The target is a dinitrogenase iron-molybdenum cofactor biosynthesis protein from Selenomonas sp.

Target sequence: MCMSYRIAAASSDGVQIDRHFGHAETFSIFEVEENGQGPALKARRAVSPPCQHGSHDAQAMQAVTAALADCRYVLAEAIGGGAAAALRARGITPLETEDTMPVAQAVQQVLVYERRQHLHRRQG

Starting nanobody (VHH), numbered sequentially along the chain: EVQLVESGGGLVQAGGSLGLSCSASGLIGGIYLTGWYRQAPGKQREFVARILSSGLKLYADTVKGRFTISRDNAKNTVYLQMNSLKPEDTAVYYCSSEDYSLNDYWGQGTLVTVSS

A model of the two together, with the target as the first chain:
Amino acid sequence: MCMSYRIAAASSDGVQIDRHFGHAETFSIFEVEENGQGPALKARRAVSPPCQHGSHDAQAMQAVTAALADCRYVLAEAIGGGAAAALRARGITPLETEDTMPVAQAVQQVLVYERRQHLHRRQG
Amino acid sequence: EVQLVESGGGLVQAGGSLGLSCSASGLIGGIYLTGWYRQAPGKQREFVARILSSGLKLYADTVKGRFTISRDNAKNTVYLQMNSLKPEDTAVYYCSSEDYSLNDYWGQGTLVTVSS
């Protein structure tokens, strides 16, 4: 299979999306094949949170977004405007939860969302 | 068939706030996302915000931090709370929904004018 994409979920325990992007220390990385195979947990990826020393540590933000550059989606409880812009600049779609949300539920909804966005791109 | 009706548009001063509503009726059980789009005079329609049936939310960079999308499932209504409004937010705002059968539904739009 040559077509796949990845989803990063900000999660301290691998079960719940429970962190703001700026304070997340670990992301669960899922791989999804666009032919319907997946999601498969590939890794829990450690990062240094970009907001350790204040609101404008641009180098730390670039390091985290680069560490997730293989992902098409990033899920977190909240994603600040600066972080969202940095993710989108790398072609990564930021998605926020309404509250703490099970990772499995959120990832499944992304699968539905991505499939429909893929069909839209092919048709138009 | 799904019918969407926007409300809440109007005239507001820069820096102010305005809340939009999108009420859905008809065969709404298959809707998996609802979103807001806007079209300023002379410009292409642009994405503003989306909410998926799970509650996942997505925002355009130009509104992130100022606008909040939310919903009330009991009323089949999706909201867009717009804060810190700027003149460049002036546009006709459209509500749109997609269902699992690949159908798209659009409202008629509501005008938001932000004066300086």
């Amino acid at each position: 299979m040559c077509m796949s994409y990845r989803i990063a979920a900000a999660s301290s325990d691998g079960v719940q999306i429970d962190r703001h992007f700026g304070h997340a220390e670990t992301f669960s990385i899922f791989e999804v094949e666009e032919n319907g195979q997946g999601p498969a947990l590939k890794a829990r990826r450690a990062v240094s949170p970009p907001c350790q020393h204040g609101s404008h540590d641009a180098q730390a933000m670039q390091a985290v977004t680069a560490a997730l550059a293989d992902c098409r989606y990033v899920l977190a409880e909240a994603i600040g405007g600066g972080a969202a812009a940095a993710l989108r600049a790398r072609g990564i779609t930021p998605l926020e939860t309404e509250d703490t949300m099970p990772v499995a539920q959120a990832v499944q909804q992304v699968l539905v969302y991505e499939r429909r966005q893929h069909l839209h791109r092919r048709q138009g | 068939e799904v019918q969407l009706v926007e409300s809440g548009g109007g005239l507001v001063q820069a820096g102010g706030s305005l809340g939009l509503s999108c009420s859905a009726s008809g065969l709404i059980g298959g809707i998996y996302l609802t979103g807001w789009y806007r079209q300023a005079p002379g410009k292409q329609r642009e994405f503003v915000a989306r909410i998926l049936s799970s509650g996942l939310k997505l925002y355009a960079d130009t509104v992130k931090g100022r606008f909040t999308i939310s919903r009330d499932n009991a009323k089949n209504t999706v909201y867009l709370q717009m804060n810190s409004l700027k003149p460049e937010d002036t546009a006709v705002y459209y509500c749109s929904s997609e269902d699992y059968s690949l159908n798209d539904y659009w409202g008629q739009g509501t005008l938001v004018t932000v004066s300086s």

All structures and outcomes here are computational predictions, and none comes from an experiment.

The first candidate is S54N+L102N, and the predicted verdict is greatly reduced binding. In the parent sequence, S54 in CDR2 hydrogen-bonds to the target's helical Q109 through both side chain and backbone, while L102 in CDR3 rests against the target's R116 and L119. The candidate has no reliable pose. Asparagine may be a poor substitute for leucine's nonpolar surface, but either mutation could be responsible.

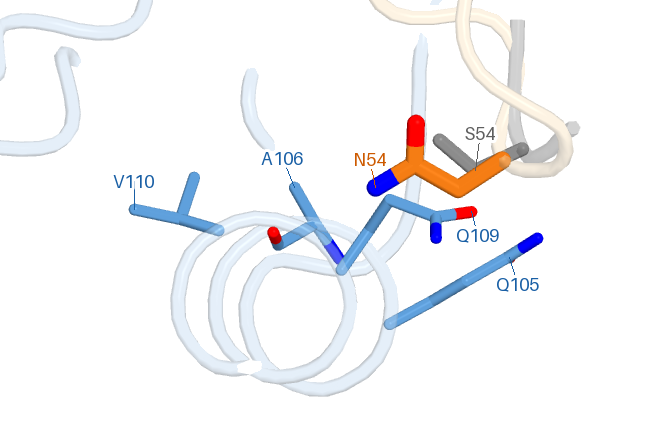
S54N laid onto the parent pose near target Q105, A106, Q109 and V110, with the old side chain gray, the new one orange and the target blue. Each close-up shows one of several predicted models, with close polar atoms joined by dashes; the discussion ignores those that don't recur across predictions.

With K57I applied in CDR2, binding to the target is presumably enhanced. Isoleucine keeps lysine's backbone hydrogen bond with target E96 and its contact with target E98, and it adds packing against E96. Nearby, the binder's G55 gains a backbone bond with target E98. A β-branched residue favors an extended backbone, which may help CDR2 lie along the target's strand. K57I enters the parent sequence.

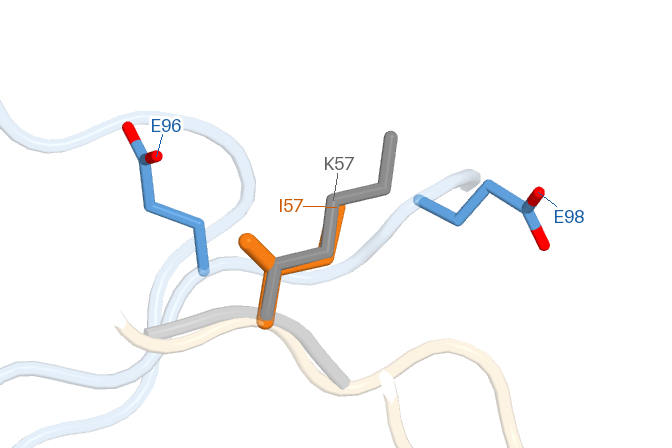
K57I beside target E96 and E98.

For I57Y, the predicted effect on affinity is strongly detrimental. The isoleucine lies against target E96 and E98, whereas tyrosine yields no dependable pose. Since lysine and isoleucine both fit, a broad, rigid ring may be hard to accommodate beside the paired backbones. I57 stays.

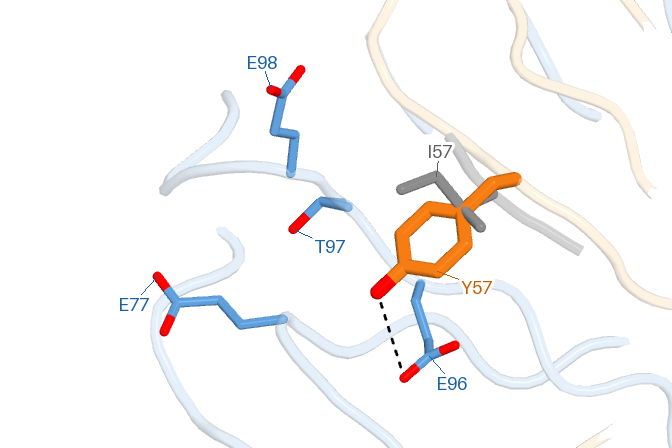
I57Y among target E77, E96, T97 and E98.

Judged against the parent sequence, S54Q+G55N is expected to confer much diminished binding. In the parent's CDR2, S54 touches target M101 and bonds to Q109, and G55 pairs with the backbone of target E98. The candidate cannot be placed with confidence. Glycine allows turns that most residues resist, so its loss is a plausible cause, though untested on its own.

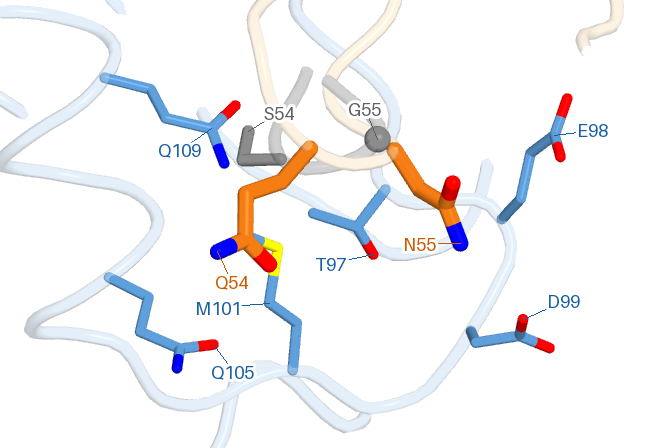
S54Q+G55N near target E98, M101, Q105 and Q109.

Under S53H, modelled binding is far worse. This CDR2 serine hydrogen-bonds to target Q109, and with histidine the complex has no well-defined arrangement. Imidazole can also form hydrogen bonds, but its size and geometry may not suit a loop held so close to the helix. S53 is retained.

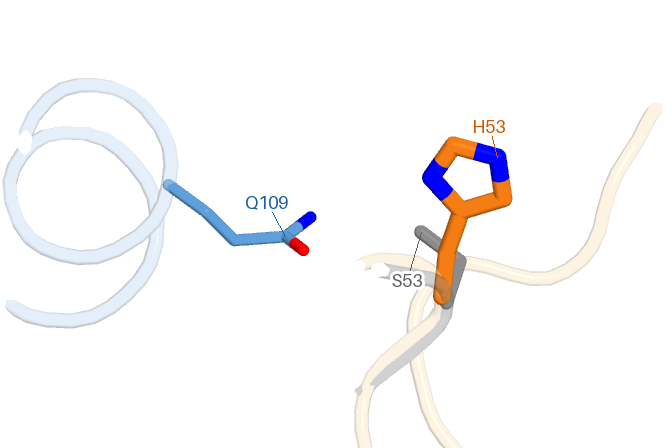
S53H laid onto the parent pose beside target Q109.

L52I+S54P is predicted to weaken binding sharply. The parent's L52, in CDR2, lies against target Q109 and Y113, next to the bonds that S54 makes with Q109. No trustworthy pose emerges for the candidate. Proline removes a backbone NH and constrains the turn, while isoleucine moves a branch toward the main chain; either could distort the loop.

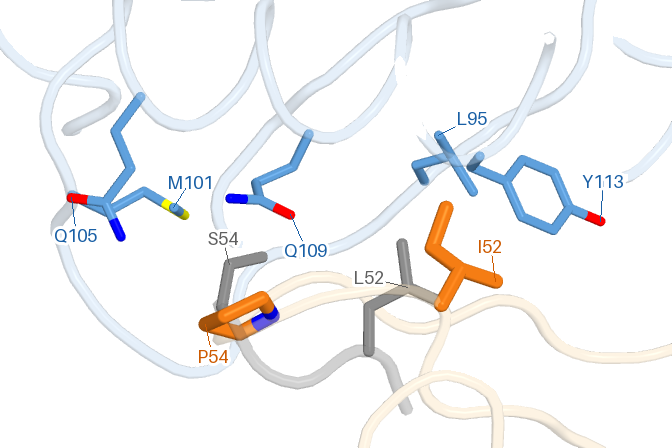
L52I+S54P near target L95, M101, Q109 and Y113.

The computed verdict on I51Y+S54D+E98T is greatly reduced binding. In CDR2, Y51 packs against and hydrogen-bonds to target E98, which isoleucine only grazes, but D54 keeps just the backbone bond to Q109. In CDR3, replacing the binder's own E98 removes a salt bridge with target R116 and a hydrogen bond to H120. The pose shifts, and the binder's Y32 loses contacts along the helix. The gain at position 51 apparently cannot offset these losses, and the parent sequence stands.

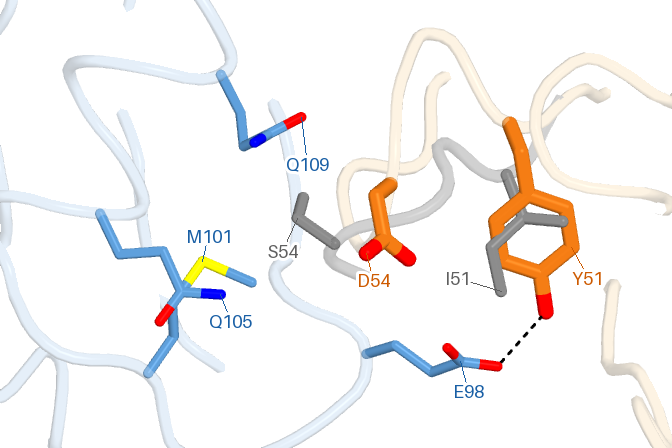
I51Y and S54D near target E98, M101, Q105 and Q109.

With Y32F+I57K+L58D applied, binding is presumably maintained at about the same level. F32 in CDR1 still covers target V112, Y113 and R116, but loses tyrosine's contact with Q109 and its hydrogen bond to the Y113 backbone. K57 preserves the backbone bond with target E96. D58 in CDR2 gives up leucine's contact with target Y113, keeps L95 and forms a salt bridge with R88. Gains and losses may cancel, and the candidate is not carried forward.

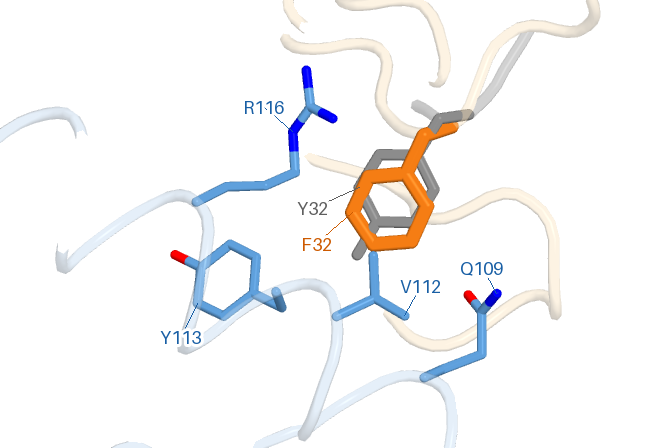
Y32F against target Q109, V112, Y113 and R116.

The expected effect of L52R on affinity is strongly detrimental. Leucine sits against target Q109 and Y113, and arginine leaves the binder without a convincing pose. A long, charged side chain probably suits this site poorly, since burying its charge would be costly without an acidic partner. L52 is kept.

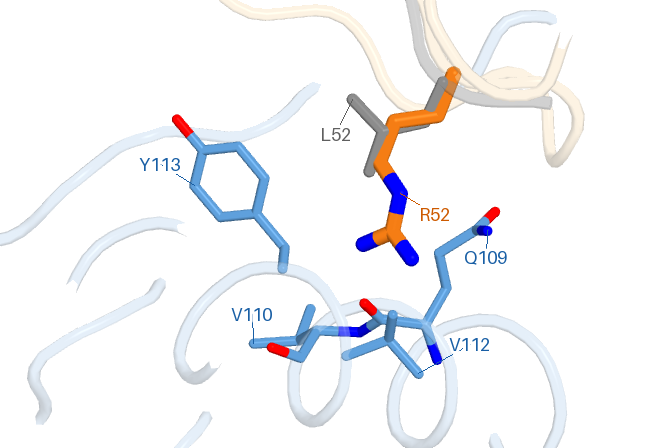
L52R laid onto the parent pose near target Q109, V110, V112 and Y113.

Compared with the parent sequence, S54L+L102M confers improved predicted binding. L54 gives up serine's side-chain bond to target Q109 and its contact with M101, but still packs against Q109 and bonds to it through the backbone. The binder's S53 loses its bond to Q109, while the backbones of G55 and L56 now engage that residue. In CDR3, the flexible M102 reaches target L119 and H120, where leucine touches only R116. Either change could supply the gain, but the serine hydroxyl appears dispensable. Both mutations join the parent sequence.

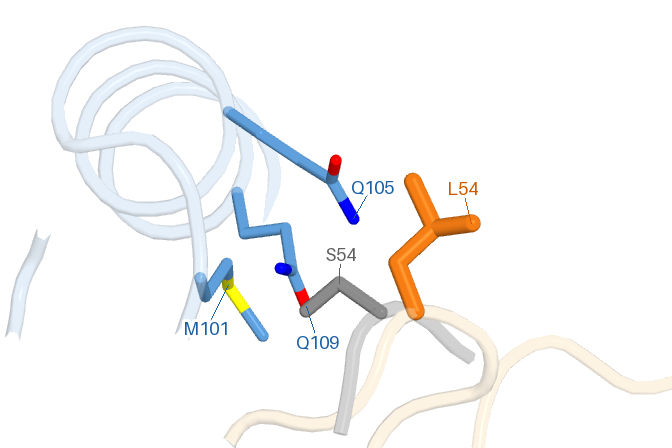
S54L near target M101, Q105 and Q109.

Under Y32F+L56F+D99I, computed binding is far worse. In the parent, Y32 bonds to the backbone of target Y113, L56 in CDR2 nestles among target L75, T97 and Q109, and the backbone of D99 in CDR3 bonds to target R116. The candidate has no reliable pose. Because Y32F is tolerated in an earlier combination, suspicion falls on crowding by F56 or on I99 altering CDR3.

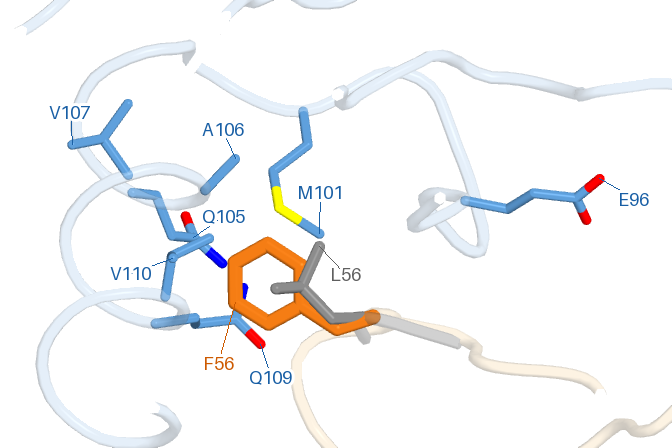
L56F laid onto the parent pose near target M101, A106, Q109 and V110.

Y32F+L52F+L58D is predicted to improve binding. F32 keeps target V112 and Y113 while losing the hydroxyl's bond and the contact with R116. F52 spans target Q109 and Y113, where leucine now touches only Y113, and D58 again exchanges Y113 for a salt bridge with R88. The binder's L54 also reaches target Q105. A ring at position 52 may cover the helix more fully, but the earlier candidate with Y32F+L58D differs in other ways too, so L52F cannot take sole credit. All three mutations are carried forward.

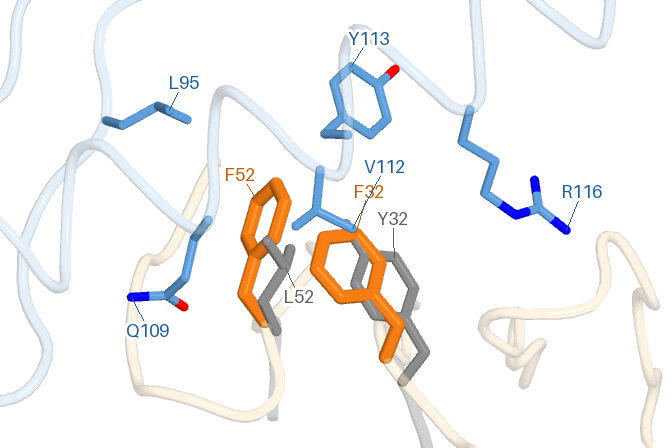
Y32F and L52F near target L95, Q109, V112, Y113 and R116.

The predicted verdict on I57K is essentially unchanged binding. Lysine keeps the backbone bond with target E96 and the packing against target E98, and adds a salt bridge to the latter. An exposed ion pair may gain little over contact with water. The contacts do not fully explain why isoleucine's earlier advantage disappears, although it no longer packs against E96 in this parent. I57 remains.

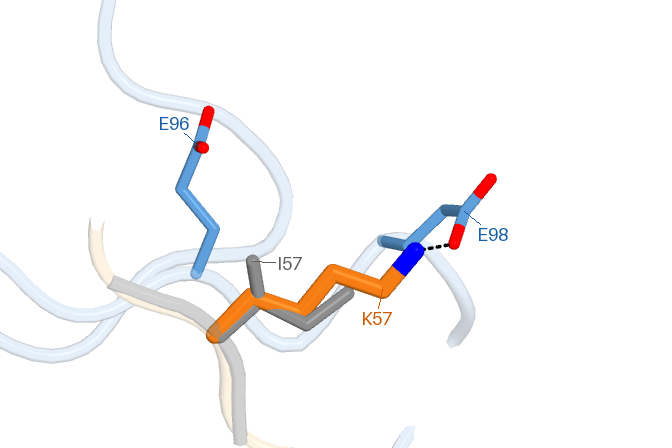
I57K beside target E96 and E98.

With L33N+D99T+M102L applied, binding is presumably about maintained. N33 in CDR1 loses leucine's contact with target Y113. T99 preserves the backbone bond to target R116, and L102 touches R116 and L119 but not methionine's additional partner, H120. These lost contacts seem to matter little in this combination, and the parent sequence is kept.

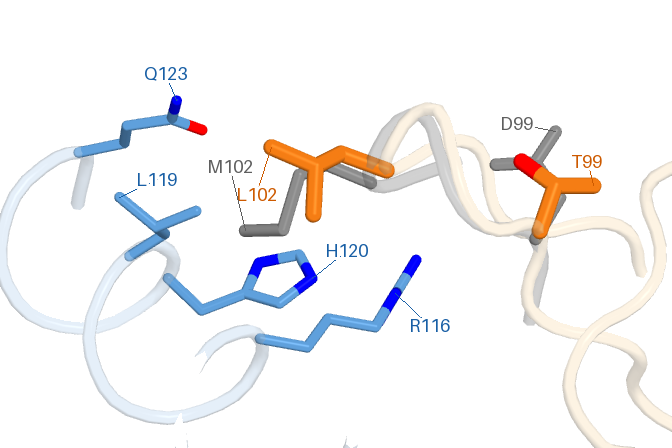
D99T and M102L near target R116, L119, H120 and Q123.

For I57K+D99T, no appreciable effect on affinity is expected. K57 again forms a salt bridge with target E98, but that residue loses its salt bridge with the binder's framework R71 and its backbone bond with G55, so it may simply be changing partners. T99 bonds to target R116 through the backbone, as aspartate does. Neither mutation is adopted.

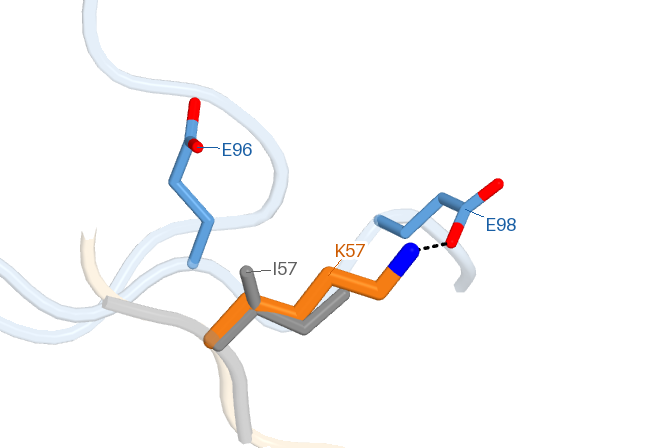
I57K, from the candidate I57K+D99T, beside target E96 and E98.

Judged against the parent sequence, G55A+Y59E is predicted to confer much diminished binding. In the parent's CDR2, the backbone of G55 bonds to target E98 and Q109, and that of Y59 bonds to target R88. The candidate adopts a different pose in which neither new residue holds a stable contact. Alanine may strain the turn, consistent with the earlier result involving G55N, but the effect of Y59E cannot be separated out.

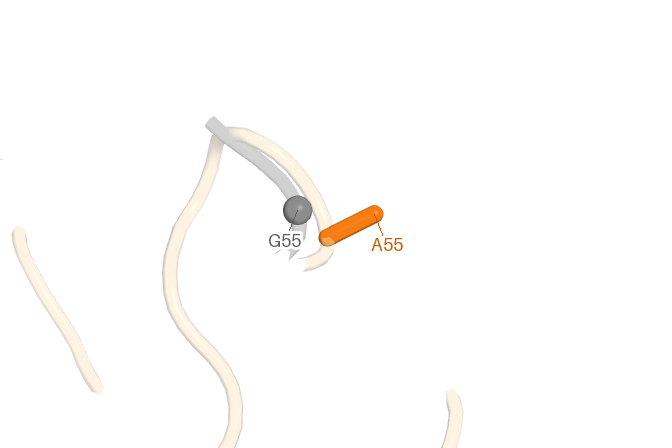
G55A with the parent binder laid onto the new pose, where no target residue is close enough to be drawn.

The best design overall carries Y32F+L52F+S54L+K57I+L58D+L102M. Its modelled interface is confident, and its predicted binding is far better than that of the starting nanobody.

Final sequence: EVQLVESGGGLVQAGGSLGLSCSASGLIGGIFLTGWYRQAPGKQREFVARIFSLGLIDYADTVKGRFTISRDNAKNTVYLQMNSLKPEDTAVYYCSSEDYSMNDYWGQGTLVTVSS

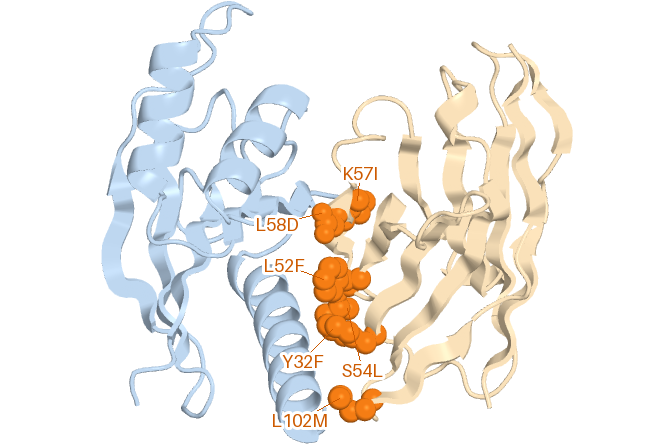
The final complex, with the target pale blue, the binder pale orange and the side chains that differ from the start as orange spheres.

The predictions favor a binder whose CDR2 bridges the target's strand at L95–T97 and its helix at Q105–Y113. Much of this recognition uses the binder's backbone: positions 54 to 56 bond to target Q109, position 55 to target E98 and position 57 to target E96. The favored loop has a small serine at 53, glycine at 55 and leucines at 54 and 56. Position 57 takes isoleucine or, in the later parent, lysine. Uncharged rings at binder positions 32 and 52 suit the surface around target Q109, V112 and Y113.

Complementary charges surround this center in the model. The binder's D58 and D61 meet target R88, its E98 and D104 meet target R116, and its K64 and R71 meet target E96 and E98, respectively. Methionine or leucine at binder position 102 covers target L119, and position 99 accepts aspartate or threonine.

The clearest mutations to avoid are L52R, S53H and I57Y, each predicted to be very damaging alone. Asparagine, glutamine, aspartate or proline at 54, replacement of G55, L56F and loss of the binder's E98 also warrant caution, although they appear only in unfavorable combinations. An added salt bridge alone need not improve predicted affinity, and preserving the shape of CDR2 appears to matter more.